The surface this nanobody covers on its target, a VOC domain-containing protein, centres on a proline-tryptophan loop, with neighbouring strands and the C-terminal tail alongside.

Target sequence: MIKFAYTILYVQNVTKTVDFYEKAFGFTRKFIAPGNDYAELLVGETTLSFAAVALAKTNLKNGFIESNLEDKPFGIEIGFTTDNVIETIATAEKAGALIVENPKTKPWGQTVAYLRDPDGFLIEICTPMN

Starting nanobody: QVQLQESGGGLVQPGGSLRLSCSASGSSLPLNLMGWYRQALGKQRELVANILIGGITKYIDSVKGRFTISRDNAKNMVYLQMNSLKPEDTAVYFCNAYLVEGESHFGAHEYWGQGTQVTVSS

Predicted structure:
């Protein structure tokens, strides 16, 4: 039986990234590993994780492209729902996020915005579907 | 696939009334937004009124107080009651709807009917 267990973002500084997600979205850290090269946050029923780029490279012979704000985001997004998109993006921006698409209300009433975290990963913030 | 069918158009004198109906087939789920647009000859299509699944309505200013939108979620029907009709209301009226499948706006699909003519003429 296959389960969707976690998503891992490869980042330069795990501690700084965890601090951002806690300040921006109020997520609770599960732990930061000794050596500060891996961390997990509790995000609803799913684990959102961060690994240092240096640690991730030890596992991948052919490497990977590192995320950063100087380049376009990867063709991946992480979606979070909230009842208050405007407040959430304001808080995330103060914590260090970049707003890339301001909130827009769709014809069916859903409000959607897009951010990049300080590591350059794309985040969608939207209201839940009814 | 969702299909929208309008009815209730016709010719009416100024000050008269018409009731437009639109039925949606091809979805077991209520449509997230249903509404009416109109297009007068030589003009761009414009919103008239729409109504969310929860009953919240929106109207353009020129029809407020004269037109009333309502819906029946169980039957996937939307209605436009048009009272105190004016020659300026003459247009083809199109039913419009959105169905959003799943939790993301990426699951949104827009649908249009073929339109029904409303003519207000003395």

Numbering is sequential along each chain, with no antibody scheme. All structures here are computer models, and the effects on binding are predicted from them rather than measured. Initially, binder residues L33, L52, Y98, V100, H105 and A108 surround target W108. Each mutant is compared with the parent sequence, meaning the best design up to that point.

The first mutation is G102D, at a CDR3 glycine that grazes target M129. The predicted grip is loosened drastically, and the model cannot place the binder reliably. Glycine allows backbone angles that other residues resist, so the loop may need it here.

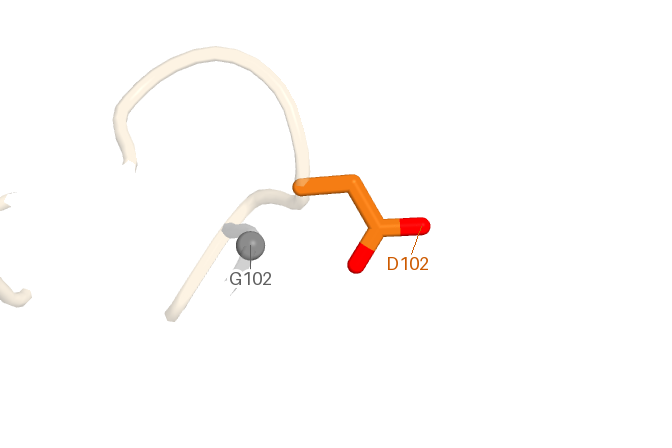
G102D, with no target residue near enough to draw; close-ups show old side chains in gray, new ones in orange and target residues in blue. Dashes in these pictures mark polar contacts in a single prediction; some don't hold up in repeat predictions, and the text doesn't count them.

Next is N32S/L52T/Y98I/E103D. Binder L52 and Y98 lie against target W108, Y98 also meets P107, and N32 and E103 skim the region around M129. Were the binder to take on this set, the predicted result would be a large loss of binding. No dependable pose emerges. Stripping bulk from around the tryptophan could be responsible, but the mutations cannot be judged separately.

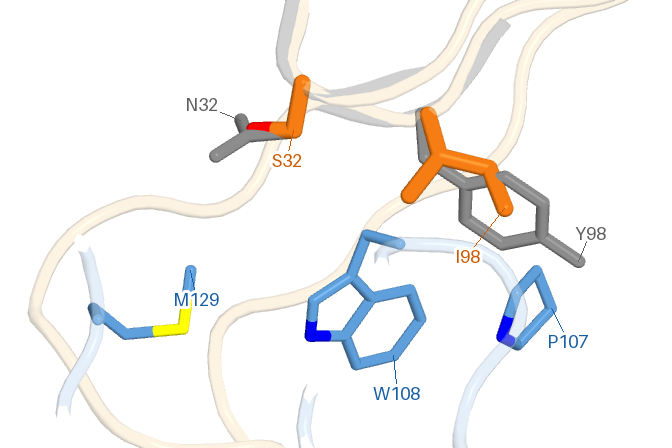
Y98I and N32S beside target P107, W108 and M129.

H105E replaces a CDR3 histidine that contacts target K106, W108 and V112 and hydrogen-bonds to Y114. Should it be made, recognition is expected to improve. The glutamate keeps the Y114 bond and forms a salt bridge with K106, which presumably outweighs the nearby negative charge of target E124. Binder E103 also gains hydrogen bonds involving the backbone at target Q110 and M129. H105E joins the parent sequence.

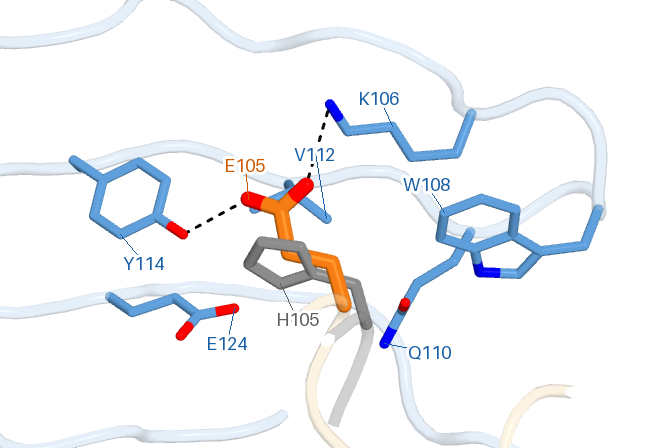
H105E among target K106, W108, V112, Y114 and E124.

E103D shortens the residue making those bonds, which also rests against target T81. Following this mutation, the binder is predicted to bind far less tightly. It adopts a different pose, with D103 only brushing target L42. The shorter reach may be hard to accommodate in this particular sequence context.

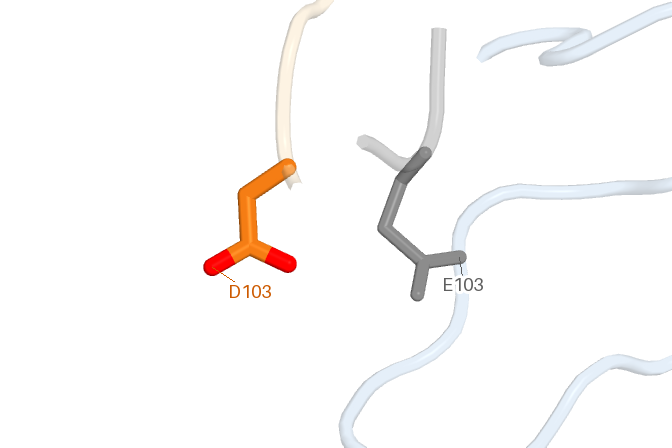
E103D, with no target residue near enough to draw.

Y98F removes the hydroxyl from the CDR3 ring lying against target P107 and W108. Engineered into the parent sequence, it roughly preserves predicted binding. Phenylalanine makes the same contacts, suggesting that the ring does the work. The parent keeps its tyrosine.

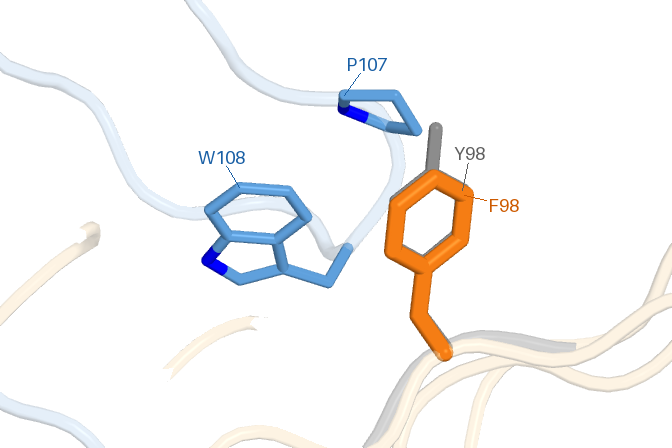
Y98F beside target P107 and W108.

L33A trims a CDR1 leucine that now touches target P107. If the binder is given this mutation, it is predicted to bind better. The alanine meets W108, while binder N50 gains a hydrogen bond to the P107 backbone and L52 reaches target G109. A smaller side chain probably lets the target loop settle closer to CDR2. L33A is carried forward.

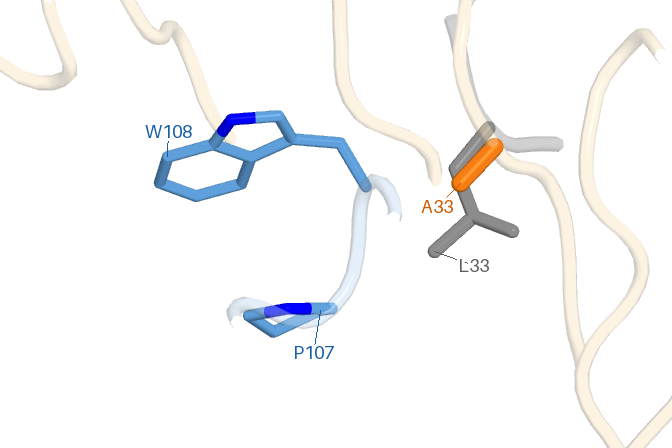
L33A beside target P107 and W108.

N32D puts a charge on a CDR1 residue in glancing contact with target W108 and M129. The modelled grip stays about as it was. Aspartate sits against M129 but finds no salt bridge, so the charge seems to buy nothing, and N32 stays.

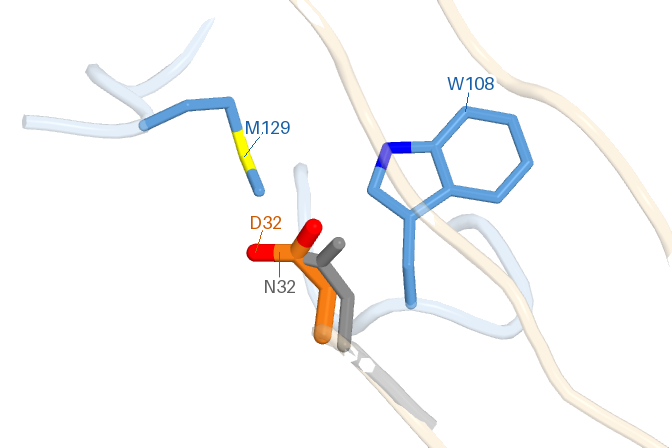
N32D near target W108 and M129.

E101R reverses the charge of a CDR3 residue with no consistent target contact. The predicted result is essentially no change in binding. Arginine finds no partner either, which would explain the indifference, and the parent is unchanged.

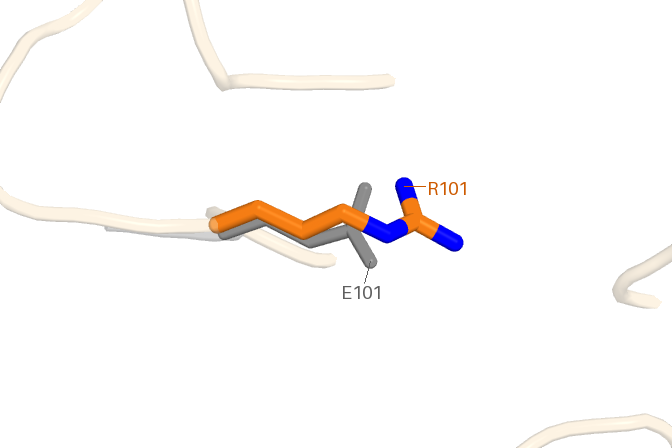
E101R, with no target residue near enough to draw.

L29S makes a CDR1 residue outside the interface small and polar. Recognition is expected to continue much as before. Serine also stays clear of the target, so there is apparently little to gain or lose. It is not adopted.

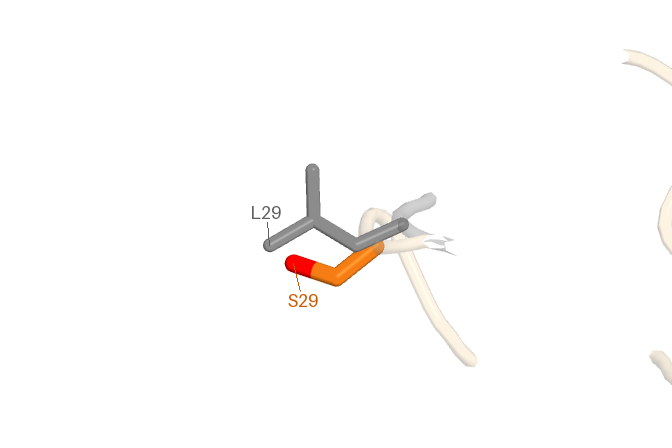
L29S, with no target residue near enough to draw.

L31M swaps another noncontacting CDR1 leucine for a more flexible hydrophobic residue. Following this, the binder is predicted to bind about as tightly as the parent. Methionine forms no lasting contact, and L31 is retained.

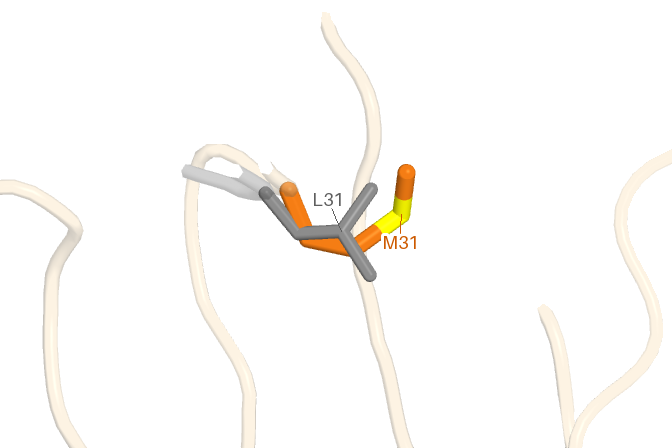
L31M, with no target residue near enough to draw.

F106W enlarges a CDR3 ring at the fringe of target E77, Y114 and E124. Engineered into the parent, it leaves computed binding about level. Tryptophan does hydrogen-bond to Y114, but a bond at an interface edge may merely replace one to water. The parent stands.

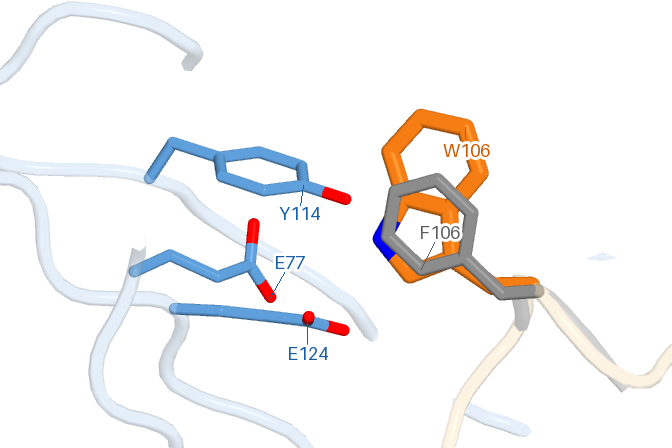
F106W near target E77, Y114 and E124.

A33M/L52S/Y98V/G102I changes binder A33, L52 and Y98, which all contact target W108, along with the glycine near M129. Given this set, the binder is expected to bind much worse. It moves to another pose, with M33 against target F31 and Y38, S52 against Y38, V98 against F31 and I102 against L42. The tryptophan's pocket is plausibly lost, though no single mutation can be blamed.

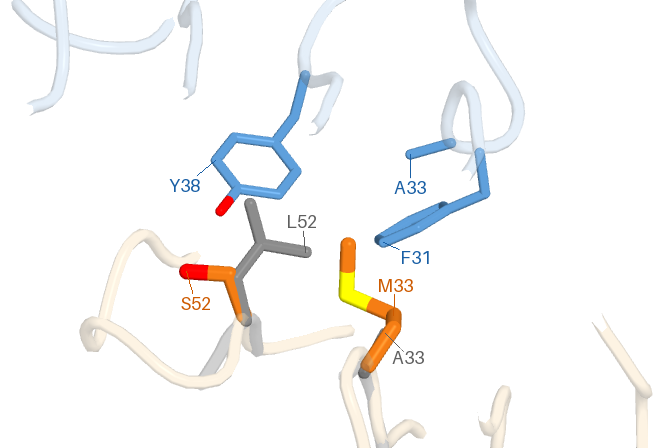
A33M and L52S with target F31, A33 and Y38.

G102Q puts a neutral side chain on the glycine that skims target M129. The predicted grip is loosened severely. Glutamine still only grazes M129, and binder E103 even gains contact with T81, so the contacts do not explain the loss. Since aspartate also fares badly, loop geometry is a likelier cause than charge alone.

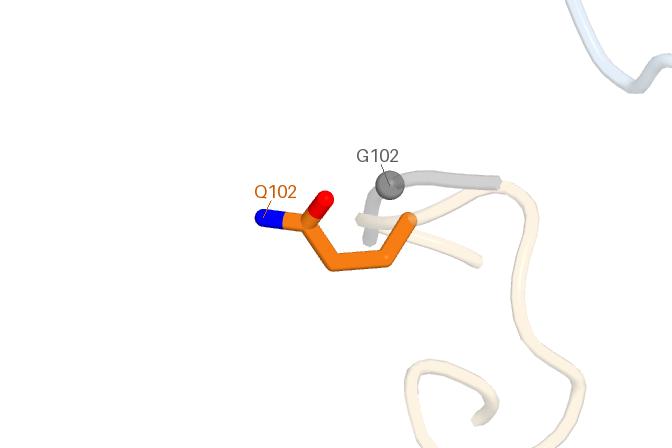
G102Q, with no target residue near enough to draw.

L52F enlarges the CDR2 leucine nestled against target W108 and G109. Were the binder to take it on, the predicted result would be a large loss of binding. The pose changes, putting F52 against target A33, Y38 and L55. The rigid ring is probably too bulky for the snug space leucine fills.

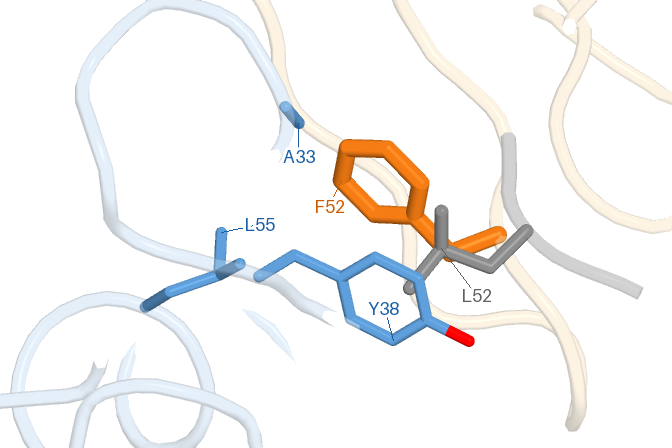
L52F with target A33, Y38 and L55.

I56T/E101R/E103D/F106L combines mutations at noncontacting binder positions 56 and 101 with changes to E103, which bonds to target Q110 and M129, and the peripheral F106. Should these be made, recognition is expected to improve. D103 keeps both hydrogen bonds and contacts T81, binder S104 gains a hydrogen bond to target E124, and E105 lies against Y114. L106 just brushes E77, while T56 and R101 stay out of contact.

The whole set enters the parent sequence. E103D alone was predicted to be very damaging in an earlier parent, and E101R alone neutral, so context matters. CDR3 may seat differently with these changes and L33A present, but no individual mutation earns the credit.

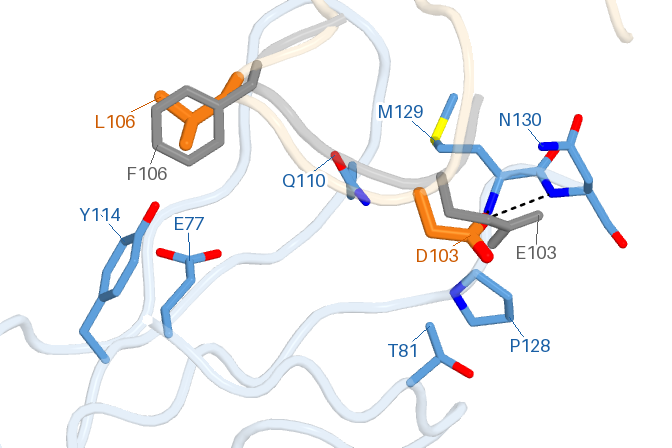
E103D and F106L with target E77, T81, Q110, Y114 and M129.

G102P/D103R/L106V/A108G alters the binder's glycine near target M129, its aspartate bonded to Q110 and M129, its leucine near E77 and its alanine against W108. Following these mutations, predicted binding is far weaker, and no reliable placement is found. Proline constrains the backbone, and arginine cannot accept hydrogen bonds as aspartate does. Either could matter, as could the other changes.

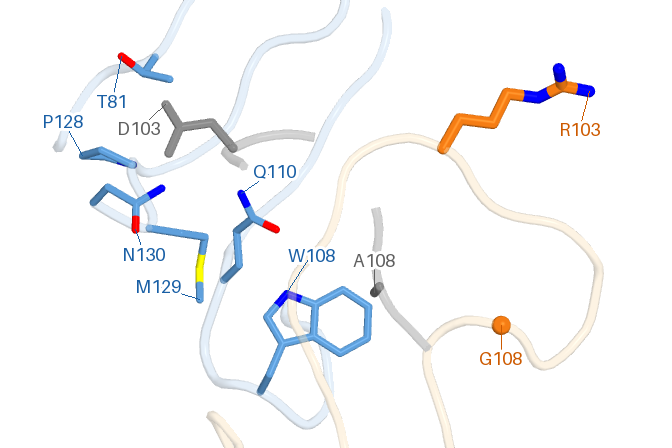
D103R and A108G with target T81, W108, Q110 and M129.

N50S/L52I/Y98R/L106R changes binder N50, bonded to the target P107 backbone, L52 and Y98, which flank W108, and the outlying L106. Engineered into the parent, the set greatly weakens predicted binding. The model settles on no convincing pose. Disturbing several contacts with the target loop at once is a plausible cause, although their shares are unknown.

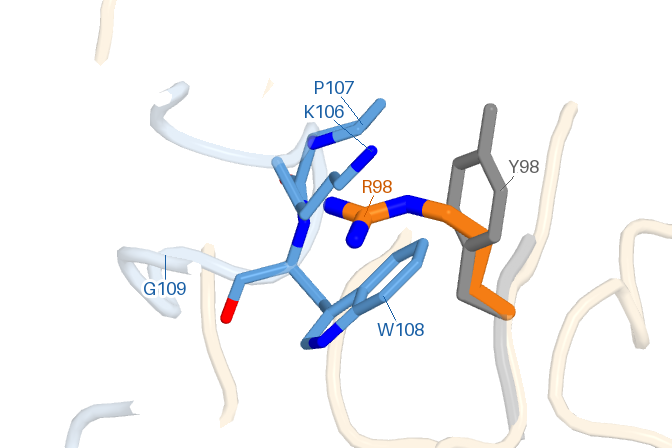
Y98R beside target K106, P107, W108 and G109.

E105H restores histidine in place of the glutamate that pairs with target K106, bonds to Y114 and makes a backbone hydrogen bond with E124. Given this mutation, the binder is predicted to bind worse. Histidine keeps the Y114 bond but loses the salt bridge. Binder D103 also loses its T81 contact and M129 bond, and S104 its bond to E124. This supports the idea that the glutamate steadies the surrounding loop, and E105 stays.

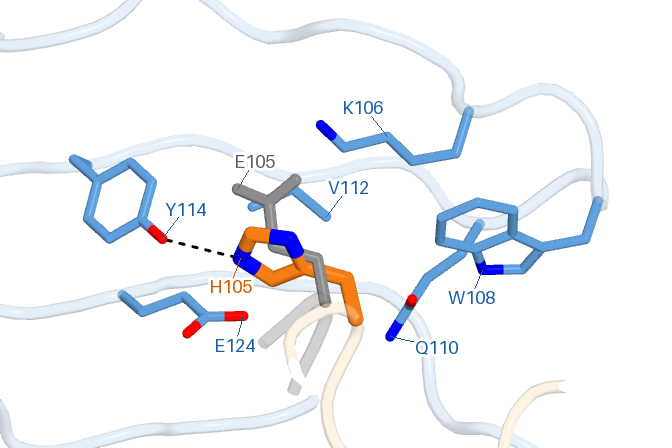
E105H among target K106, W108, V112, Y114 and E124.

The best design overall carries L33A/I56T/E101R/E103D/H105E/F106L. It is predicted to bind far better than the starting nanobody, with a confidently modelled interface.

Final sequence: QVQLQESGGGLVQPGGSLRLSCSASGSSLPLNAMGWYRQALGKQRELVANILIGGTTKYIDSVKGRFTISRDNAKNMVYLQMNSLKPEDTAVYFCNAYLVRGDSELGAHEYWGQGTQVTVSS

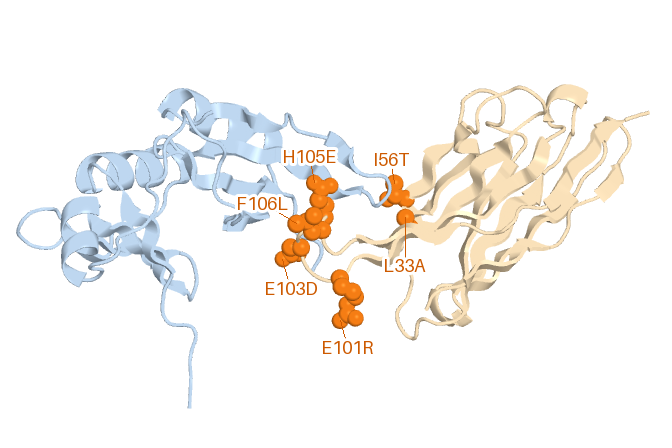
The final complex, with the target pale blue, the binder pale orange and side chains that differ from the start as orange spheres.

For this target, the predictions favor a close-fitting, mostly nonpolar pocket around its P107 and W108. On the binder, that means small alanine at 33, leucine at 52 and an aromatic ring at 98, either tyrosine or phenylalanine. Binder V100 and A108 complete the pocket and N50 bonds to the target backbone, though none of these is tested alone.

Beside the pocket, the models favor glutamate at binder position 105, facing target K106 and Y114, and glycine at 102. An acidic residue at 103 holds target Q110 and M129, with the preferred length depending on the surrounding sequence, while binder S104 bonds to target E124. Binder positions 29, 31, 32, 101 and 106 tolerate the single substitutions tried, without predicted gain. The changes to avoid, on these predictions, are replacing G102, putting a bulky ring at 52, giving up the charge at 105 and remodelling several pocket residues at once.